Nanobody design against the DUF3006 domain-containing protein of Cytobacillus horneckiae

Target sequence: MYSAYFDRKEGNQAVILIESLKKQITVHAEKLPEDCFPGTWLKIELQDGQPSHIHIDKDKTEKEQAKTAGLLAKLQSKKGKSNYKK

Starting nanobody, numbered sequentially along the chain: EVQLVESGGGLVQAGGSLRLSCAASGSIASARLLGWYRQAPGKQRVVVASIDRYGETQYSNSVKGRFTISRDNAKNTVYLQMNSLKPEDTAVYYCWLQRTRYLNYWGQGTQVTVSS

Predicted complex (target, then binder):
Amino acid sequence: MYSAYFDRKEGNQAVILIESLKKQITVHAEKLPEDCFPGTWLKIELQDGQPSHIHIDKDKTEKEQAKTAGLLAKLQSKKGKSNYKK
Amino acid sequence: EVQLVESGGGLVQAGGSLRLSCAASGSIASARLLGWYRQAPGKQRVVVASIDRYGETQYSNSVKGRFTISRDNAKNTVYLQMNSLKPEDTAVYYCWLQRTRYLNYWGQGTQVTVSS
């Protein structure tokens, strides 16, 4: 399993970045899970360098998207209470 | 640092329309992605619509044909036109801006309530 990022859509192709391999690959958009958007983190299985299974990594997506929210919550706590939640 | 402020939420009857606005304190032209998420009571926050810097849009299956995302780079504003609203669309709607895949900004949210 590799950690990957759905970077952008170009027509019917999805451009995916695989962090540990420092590689960019493309897959047909139909191979993505339902309601999978650019900005989503993925878990990918590769067979012979080709994607065989693609899953949404909800945990990583939420964690990465919340990092800036966590910074804002910290700044707001110096003036009062945090208003951010998941 | 970018601040995002949503407006345009409120109470509306089923079948009605609302237009949400998201004003950014900085340029949205350089954003990789802009979008709208929503969170219904007791549910996870989910993506509704996104638009990239080239104007490529994507919609969740639940809103296709009813909602339209757009952007105005000169006004640093992102919009969500919501038509044919259903009670299932009731949620807090959040504006989202991604500058890089590791740098995300969120608005405070605006409540949309659709009565039957």

All structures and changes in binding described here came from computation, and none was measured.

Step 1. The starting nanobody served as the template, meaning the best design so far, on which each replacement was made and against which it was judged. The first replacement was L to D at position 33 in CDR1, where the leucine rested against P38 in a target loop. This was expected to hurt binding badly. The variant could not be placed on the target with confidence, so its contacts were unknown. A proline ring offers a nonpolar surface, and a short, charged aspartate was probably a poor partner for it. L33 stayed.

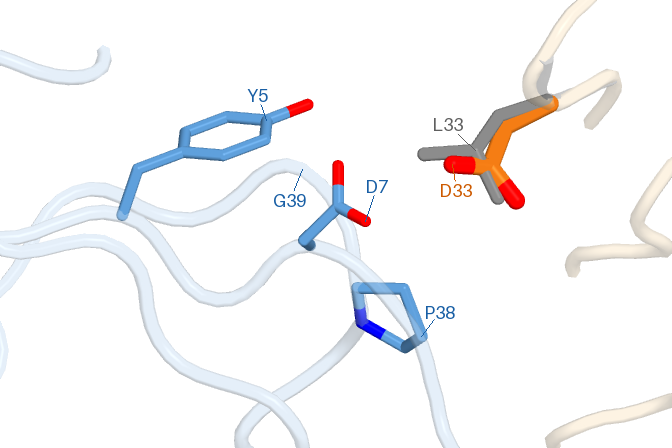
L to D at position 33 near target Y5, D7, P38 and G39, with the variant laid onto the template's pose, the old side chain in gray, the new one in orange and target residues in blue. Here and below, any dashes link polar atoms that lie close in one sampled model; the discussion ignores those that don't recur across predictions.

Step 2. In CDR2, the replacement was D to T at position 52. The aspartate had no consistent contact with the target. Even so, the prediction was that threonine would hurt, and the variant had no reliable bound pose. The contacts did not explain this result, although the aspartate may have helped to shape its own loop. The template was unchanged.

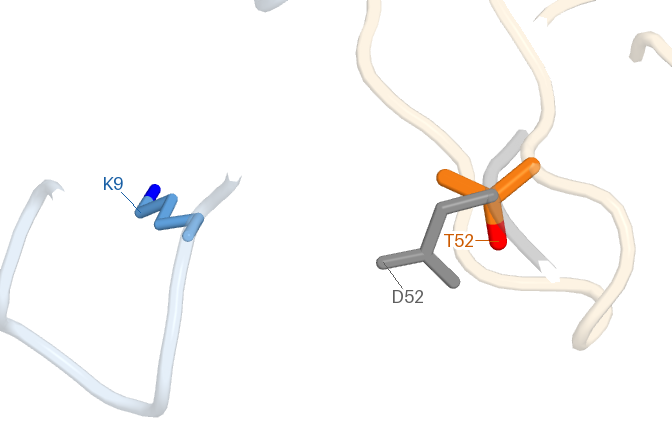
D to T at position 52, shown with target K9.

Step 3. Next came Q to L at position 98 in CDR3, where the glutamine donated or accepted a hydrogen bond with Y5 on a target strand. Leucine was expected to hurt a great deal. No dependable pose emerged for it. Leucine is close to glutamine in size but has no amide, so the likely cost was a polar link that a hydrocarbon side chain cannot make. Q98 was retained.

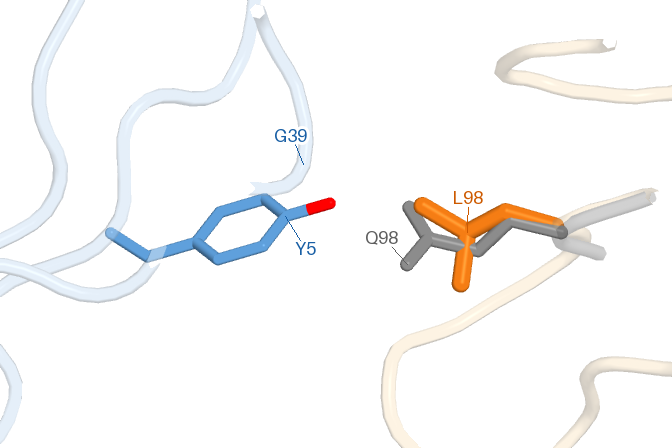
Q to L at position 98 beside target Y5 and G39, with the variant laid onto the template's pose.

Step 4. Further along CDR3, the replacement was N to T at position 104. The asparagine hydrogen-bonded to the backbone of target E64 and lay against Q65, both in a helix, while its own backbone bonded to target T68. The change was expected to hurt and was dropped. The variant's position on the target was uncertain. Threonine is also polar, but it is shorter and branches close to the main chain, so it may have missed the E64 backbone or disturbed the local shape of CDR3.

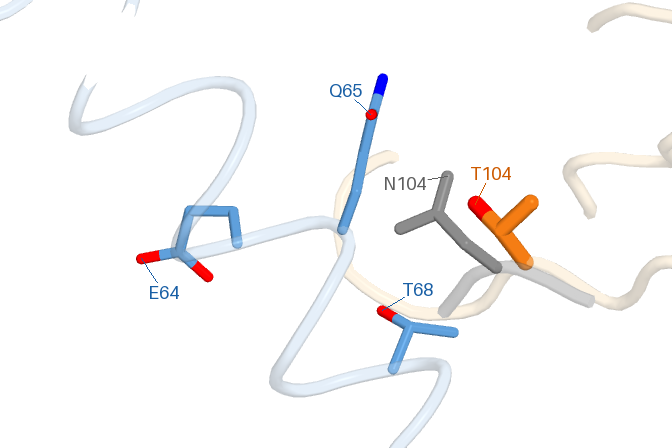
N to T at position 104, shown with target E64, Q65 and T68.

Step 5. Back in CDR1, the replacement was R to K at position 32, where the arginine formed a salt bridge with D7 on a target strand. Lysine was expected to help, and this variant became the template. K32 preserved the salt bridge and added a hydrogen bond to the D7 backbone. It also lay against target Y5 and hydrogen-bonded to it. Both residues are positive, so the gain probably came from fit: the compact amino group of lysine seemed to settle closer to the strand than the broad, flat end of arginine.

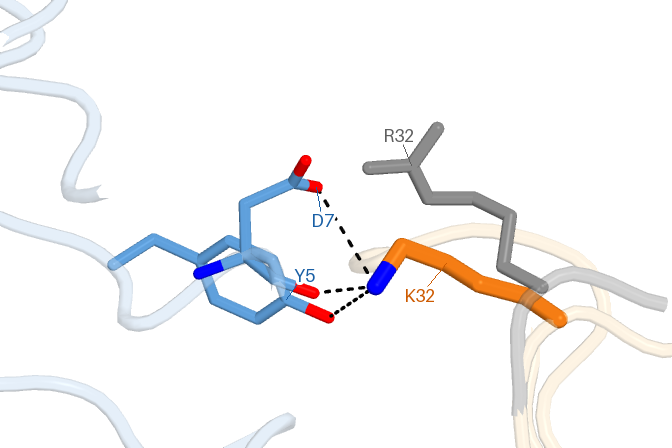
R to K at position 32, shown with target Y5 and D7.

Step 6. With K32 in place, the neighboring replacement was L to F at position 33, where the leucine contacted target P38. This was expected to help binding, and the design carrying both K32 and F33 took over as the template. The phenyl ring covered target G39 as well as P38. Elsewhere, binder K32 gave up its hydrogen bond to Y5 but packed against D7, and in the framework Q44 gained a hydrogen bond to target E62 while N61 closed against target E34. Aromatic rings sit well on proline and on the exposed backbone of glycine. A wider nonpolar face was the likely advantage, which also agreed with the result for aspartate in step 1.

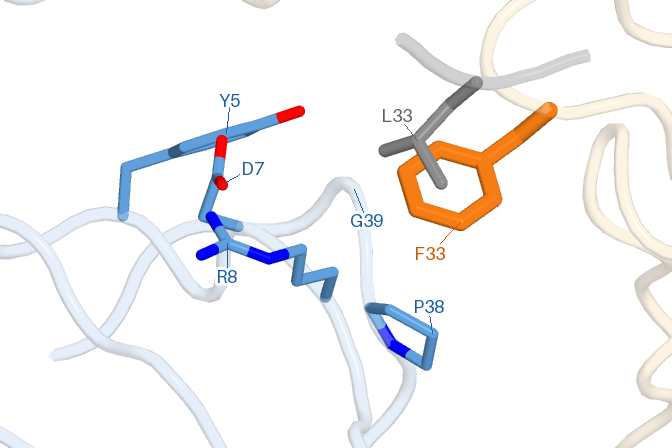
L to F at position 33, shown with target Y5, D7, R8, P38 and G39.

Step 7. The replacement Y to F at position 102 removed a hydroxyl from CDR3. The tyrosine hydrogen-bonded to target E19 and leaned on target W41 and E64. The change was expected to make little difference, and the template kept Y102. F102 had no lasting contact with the target, while binder K32 recovered its hydrogen bond to Y5. Either the tyrosine's contacts contributed less than their appearance suggested, or the gain at K32 offset their loss.

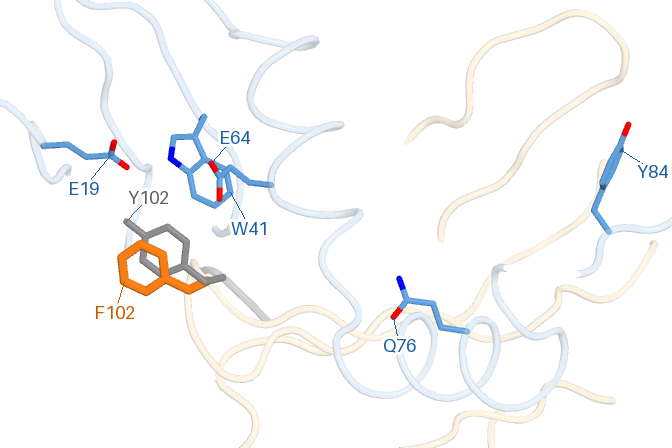
Y to F at position 102, shown with target E19, W41, E64, Q76 and Y84.

Step 8. One residue along, the replacement was L to A at position 103, where the leucine touched A69 in a target loop. Predicted binding was about the same, so the alanine was not carried forward. A103 only grazed target T68, and the hydrogen bond between binder Q44 and target E62 disappeared. Since most of the side chain could be removed without an evident cost, its contact with A69 was probably peripheral.

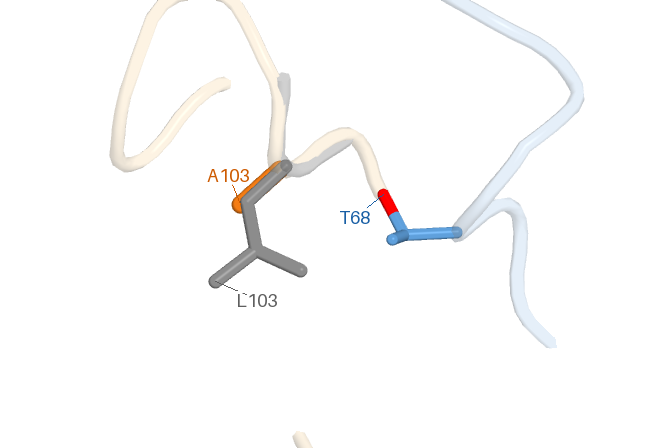
L to A at position 103 beside target T68, with the template laid onto the variant's pose.

Step 9. Another CDR3 replacement was Q to F at position 98. In the current template, the glutamine hydrogen-bonded to target Y5 and to the backbone of target G39, and it also packed against G39. Phenylalanine was expected to hurt severely. The modelling found no convincing way to seat the variant. Like leucine in step 3, the ring could not replace the amide's hydrogen bonds, and its bulk may have added crowding. The glutamine remained.

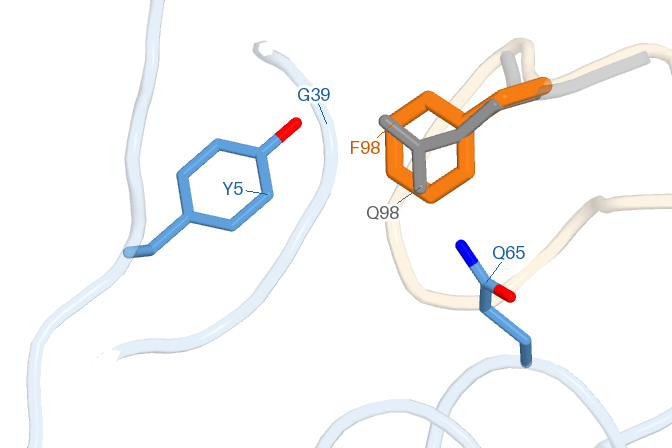
Q to F at position 98 near target Y5, G39 and Q65, with the variant laid onto the template's pose.

Step 10. In CDR2, the replacement was S to G at position 50. The serine lay against target F37, a loop residue that binder V47, Q58 and S60 also contacted. Small as the change was, it was expected to hurt heavily, and it was discarded. No trustworthy pose was obtained. Removing the side chain may have left a gap beside the F37 ring, and the flexibility of glycine may also have loosened this part of the nanobody.

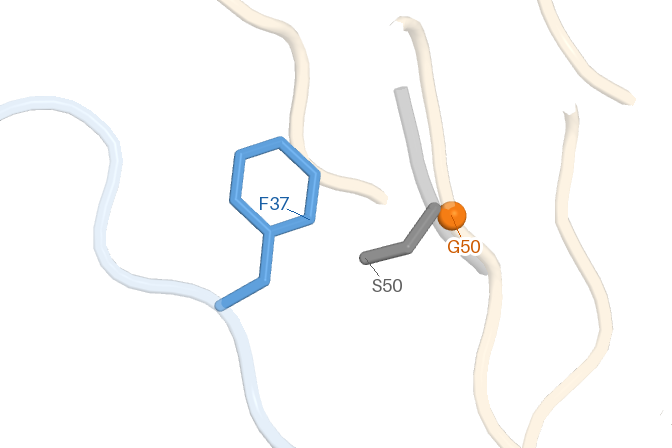
S to G at position 50, shown with target F37.

Step 11. The next replacement was R to V at position 101 in CDR3. The arginine lay across the target's aromatic Y5 and W41 and formed a salt bridge with target E19. Valine was expected to hurt, leaving the template as it was. V101 still contacted both rings but could not pair with E19. Binder K32 gained a hydrogen bond to Y5, Q44 gained one to target D59, and L103 met target T68, yet these did not make up the difference. The missing positive charge was the most likely cause.

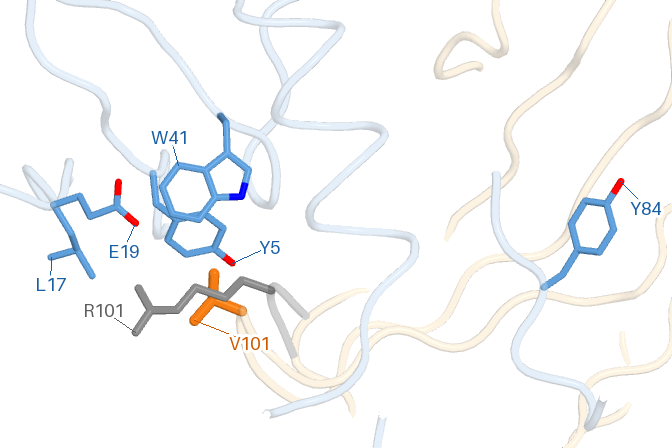
R to V at position 101, shown with target Y5, L17, E19, W41 and Y84.

Step 12. At the same site, R to Y at position 101 put an aromatic ring where the arginine had met target Y5, W41 and E19. The expectation was that this would hurt too, and R101 stayed. Y101 packed on Y5 and W41 without a salt bridge. The adjacent binder Y102 lost its hold on E19 and W41, although K32 regained its bond to Y5. A large side chain did not make up for the loss seen with a small one, which again pointed to charge.

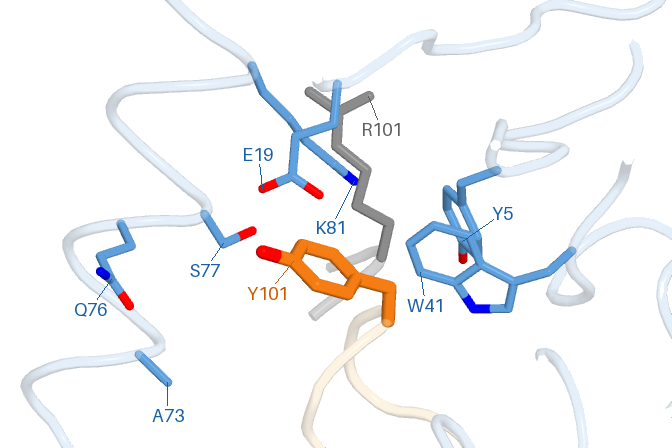
R to Y at position 101, shown with target Y5, E19, W41, A73, Q76, S77 and K81.

Step 13. In CDR1, the replacement was F to M at position 33, where the ring spanned target P38 and G39. Methionine was expected to hurt substantially and was not adopted. M33 touched P38 alone. Binder Q98 also lost its hydrogen bond to the G39 backbone, K32 no longer packed against target D7, and N61 no longer packed against target E34. Together with the leucine and aspartate results, this suggested that being nonpolar was only part of the requirement. A flat, rigid ring seemed both to cover G39 and to steady the surrounding contacts.

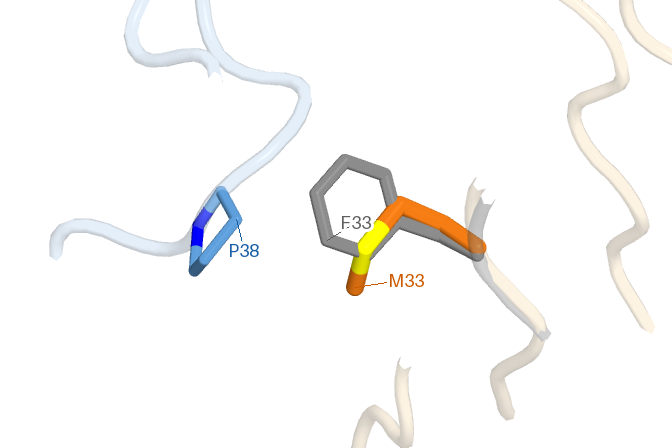
F to M at position 33 beside target P38, with the template laid onto the variant's pose.

Step 14. The replacement E to Y at position 56 changed a CDR2 glutamate that just brushed K9 on a target strand. It was expected neither to help nor to hurt appreciably, and the template kept E56. Y56 made no persistent contact with the target. The position probably lay at the rim of the interface, where a loose pairing of opposite charges in water is worth little.

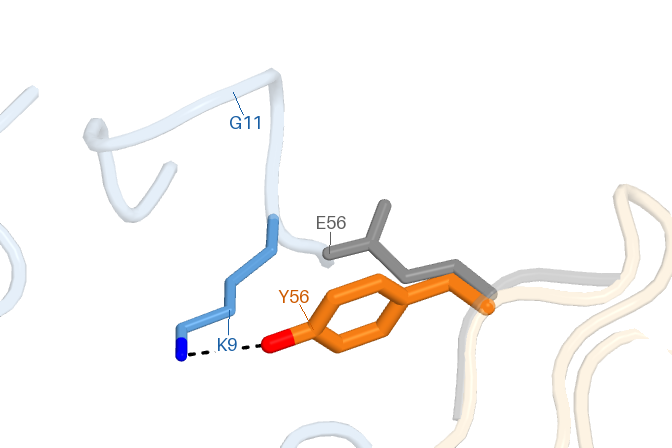
E to Y at position 56, shown with target K9 and G11.

Step 15. In CDR3, the replacement was R to P at position 101, where the arginine packed on target Y5 and W41 and paired with E19. Proline was expected to hurt and was set aside. P101 kept the contacts with both rings but lacked the salt bridge. Binder K32 lost its packing and backbone hydrogen bond at target D7, and Q44 lost its bond to target E62. Proline's constrained backbone may have contributed, but the feature it shared with valine and tyrosine was the lack of a charge to pair with E19.

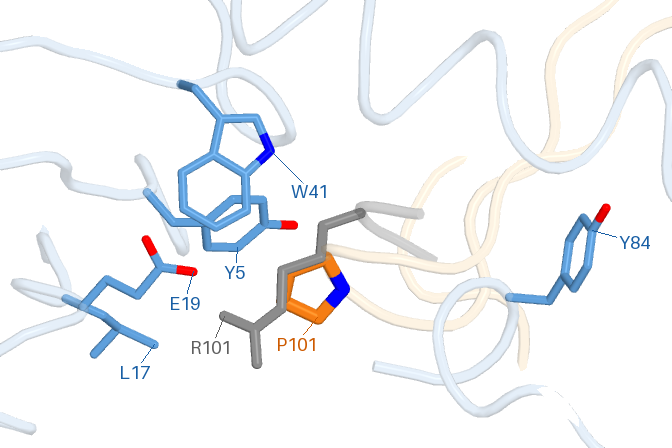
R to P at position 101, shown with target Y5, L17, E19, W41 and Y84.

Step 16. The replacement Q to L at position 98 was repeated, now alongside K32 and F33. Here the glutamine hydrogen-bonded to target Y5 and the G39 backbone and lay against G39. Once more, leucine was expected to hurt greatly, and the template stood. L98 made only glancing contact with Y5 and G39. Binder F33 lost G39 and picked up target R8, K32 lost its bond to the D7 backbone, and N61 stopped packing against target E34. The amide therefore seemed to anchor this region, holding CDR1 in place as well as making its own bonds.

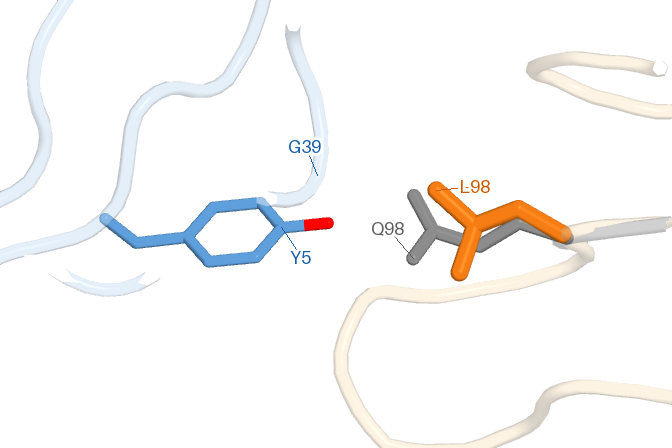
Q to L at position 98 beside target Y5 and G39, with the template laid onto the variant's pose.

The best design overall was the template from step 6, which carried R to K at position 32 and L to F at position 33. It was predicted to bind far better than the starting nanobody, with moderate confidence in the modelled interface.

Final sequence: EVQLVESGGGLVQAGGSLRLSCAASGSIASAKFLGWYRQAPGKQRVVVASIDRYGETQYSNSVKGRFTISRDNAKNTVYLQMNSLKPEDTAVYYCWLQRTRYLNYWGQGTQVTVSS

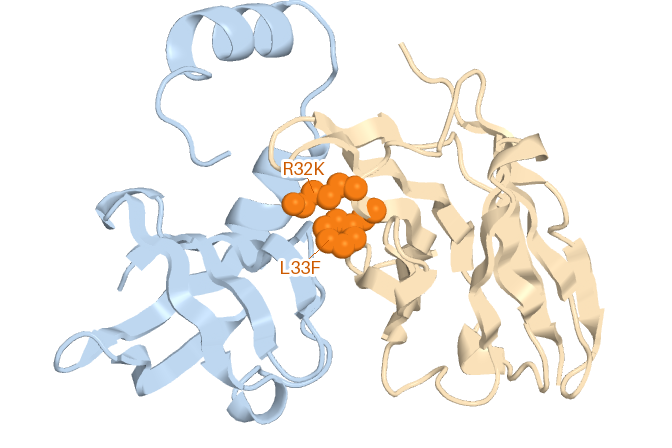
The whole final complex, with the target in pale blue, the binder in pale orange and the side chains that differ from the start as orange spheres.

For this target, the predictions favored a binder that closely matched the patch formed by Y5, D7, P38, G39, W41 and E19. On the binder, that meant lysine over arginine at position 32 to meet D7, and a flat phenylalanine ring at 33 to cover P38 and G39. It also meant a glutamine amide at 98 to hydrogen-bond with Y5 and the G39 backbone, and arginine at 101 to lie on Y5 and W41 while pairing with E19. Beyond that patch, they favored keeping binder S50 against target F37, N104 against the target helix at E64 and Q65, and D52 despite its lack of a clear partner. Binder Y37, V47, Q58, S60, N61 and W106 also contacted the target around F37 and Q65, but they were never varied, so their importance remained untested.

Binder positions 56, 102 and 103 each tolerated the single replacement tried, without a predicted gain. The changes to avoid, according to the predictions, were aspartate or methionine at 33, a nonpolar side chain at 98, glycine at 50, threonine at 52 or 104, and an uncharged residue at 101, even one that still packed against the target's aromatic rings.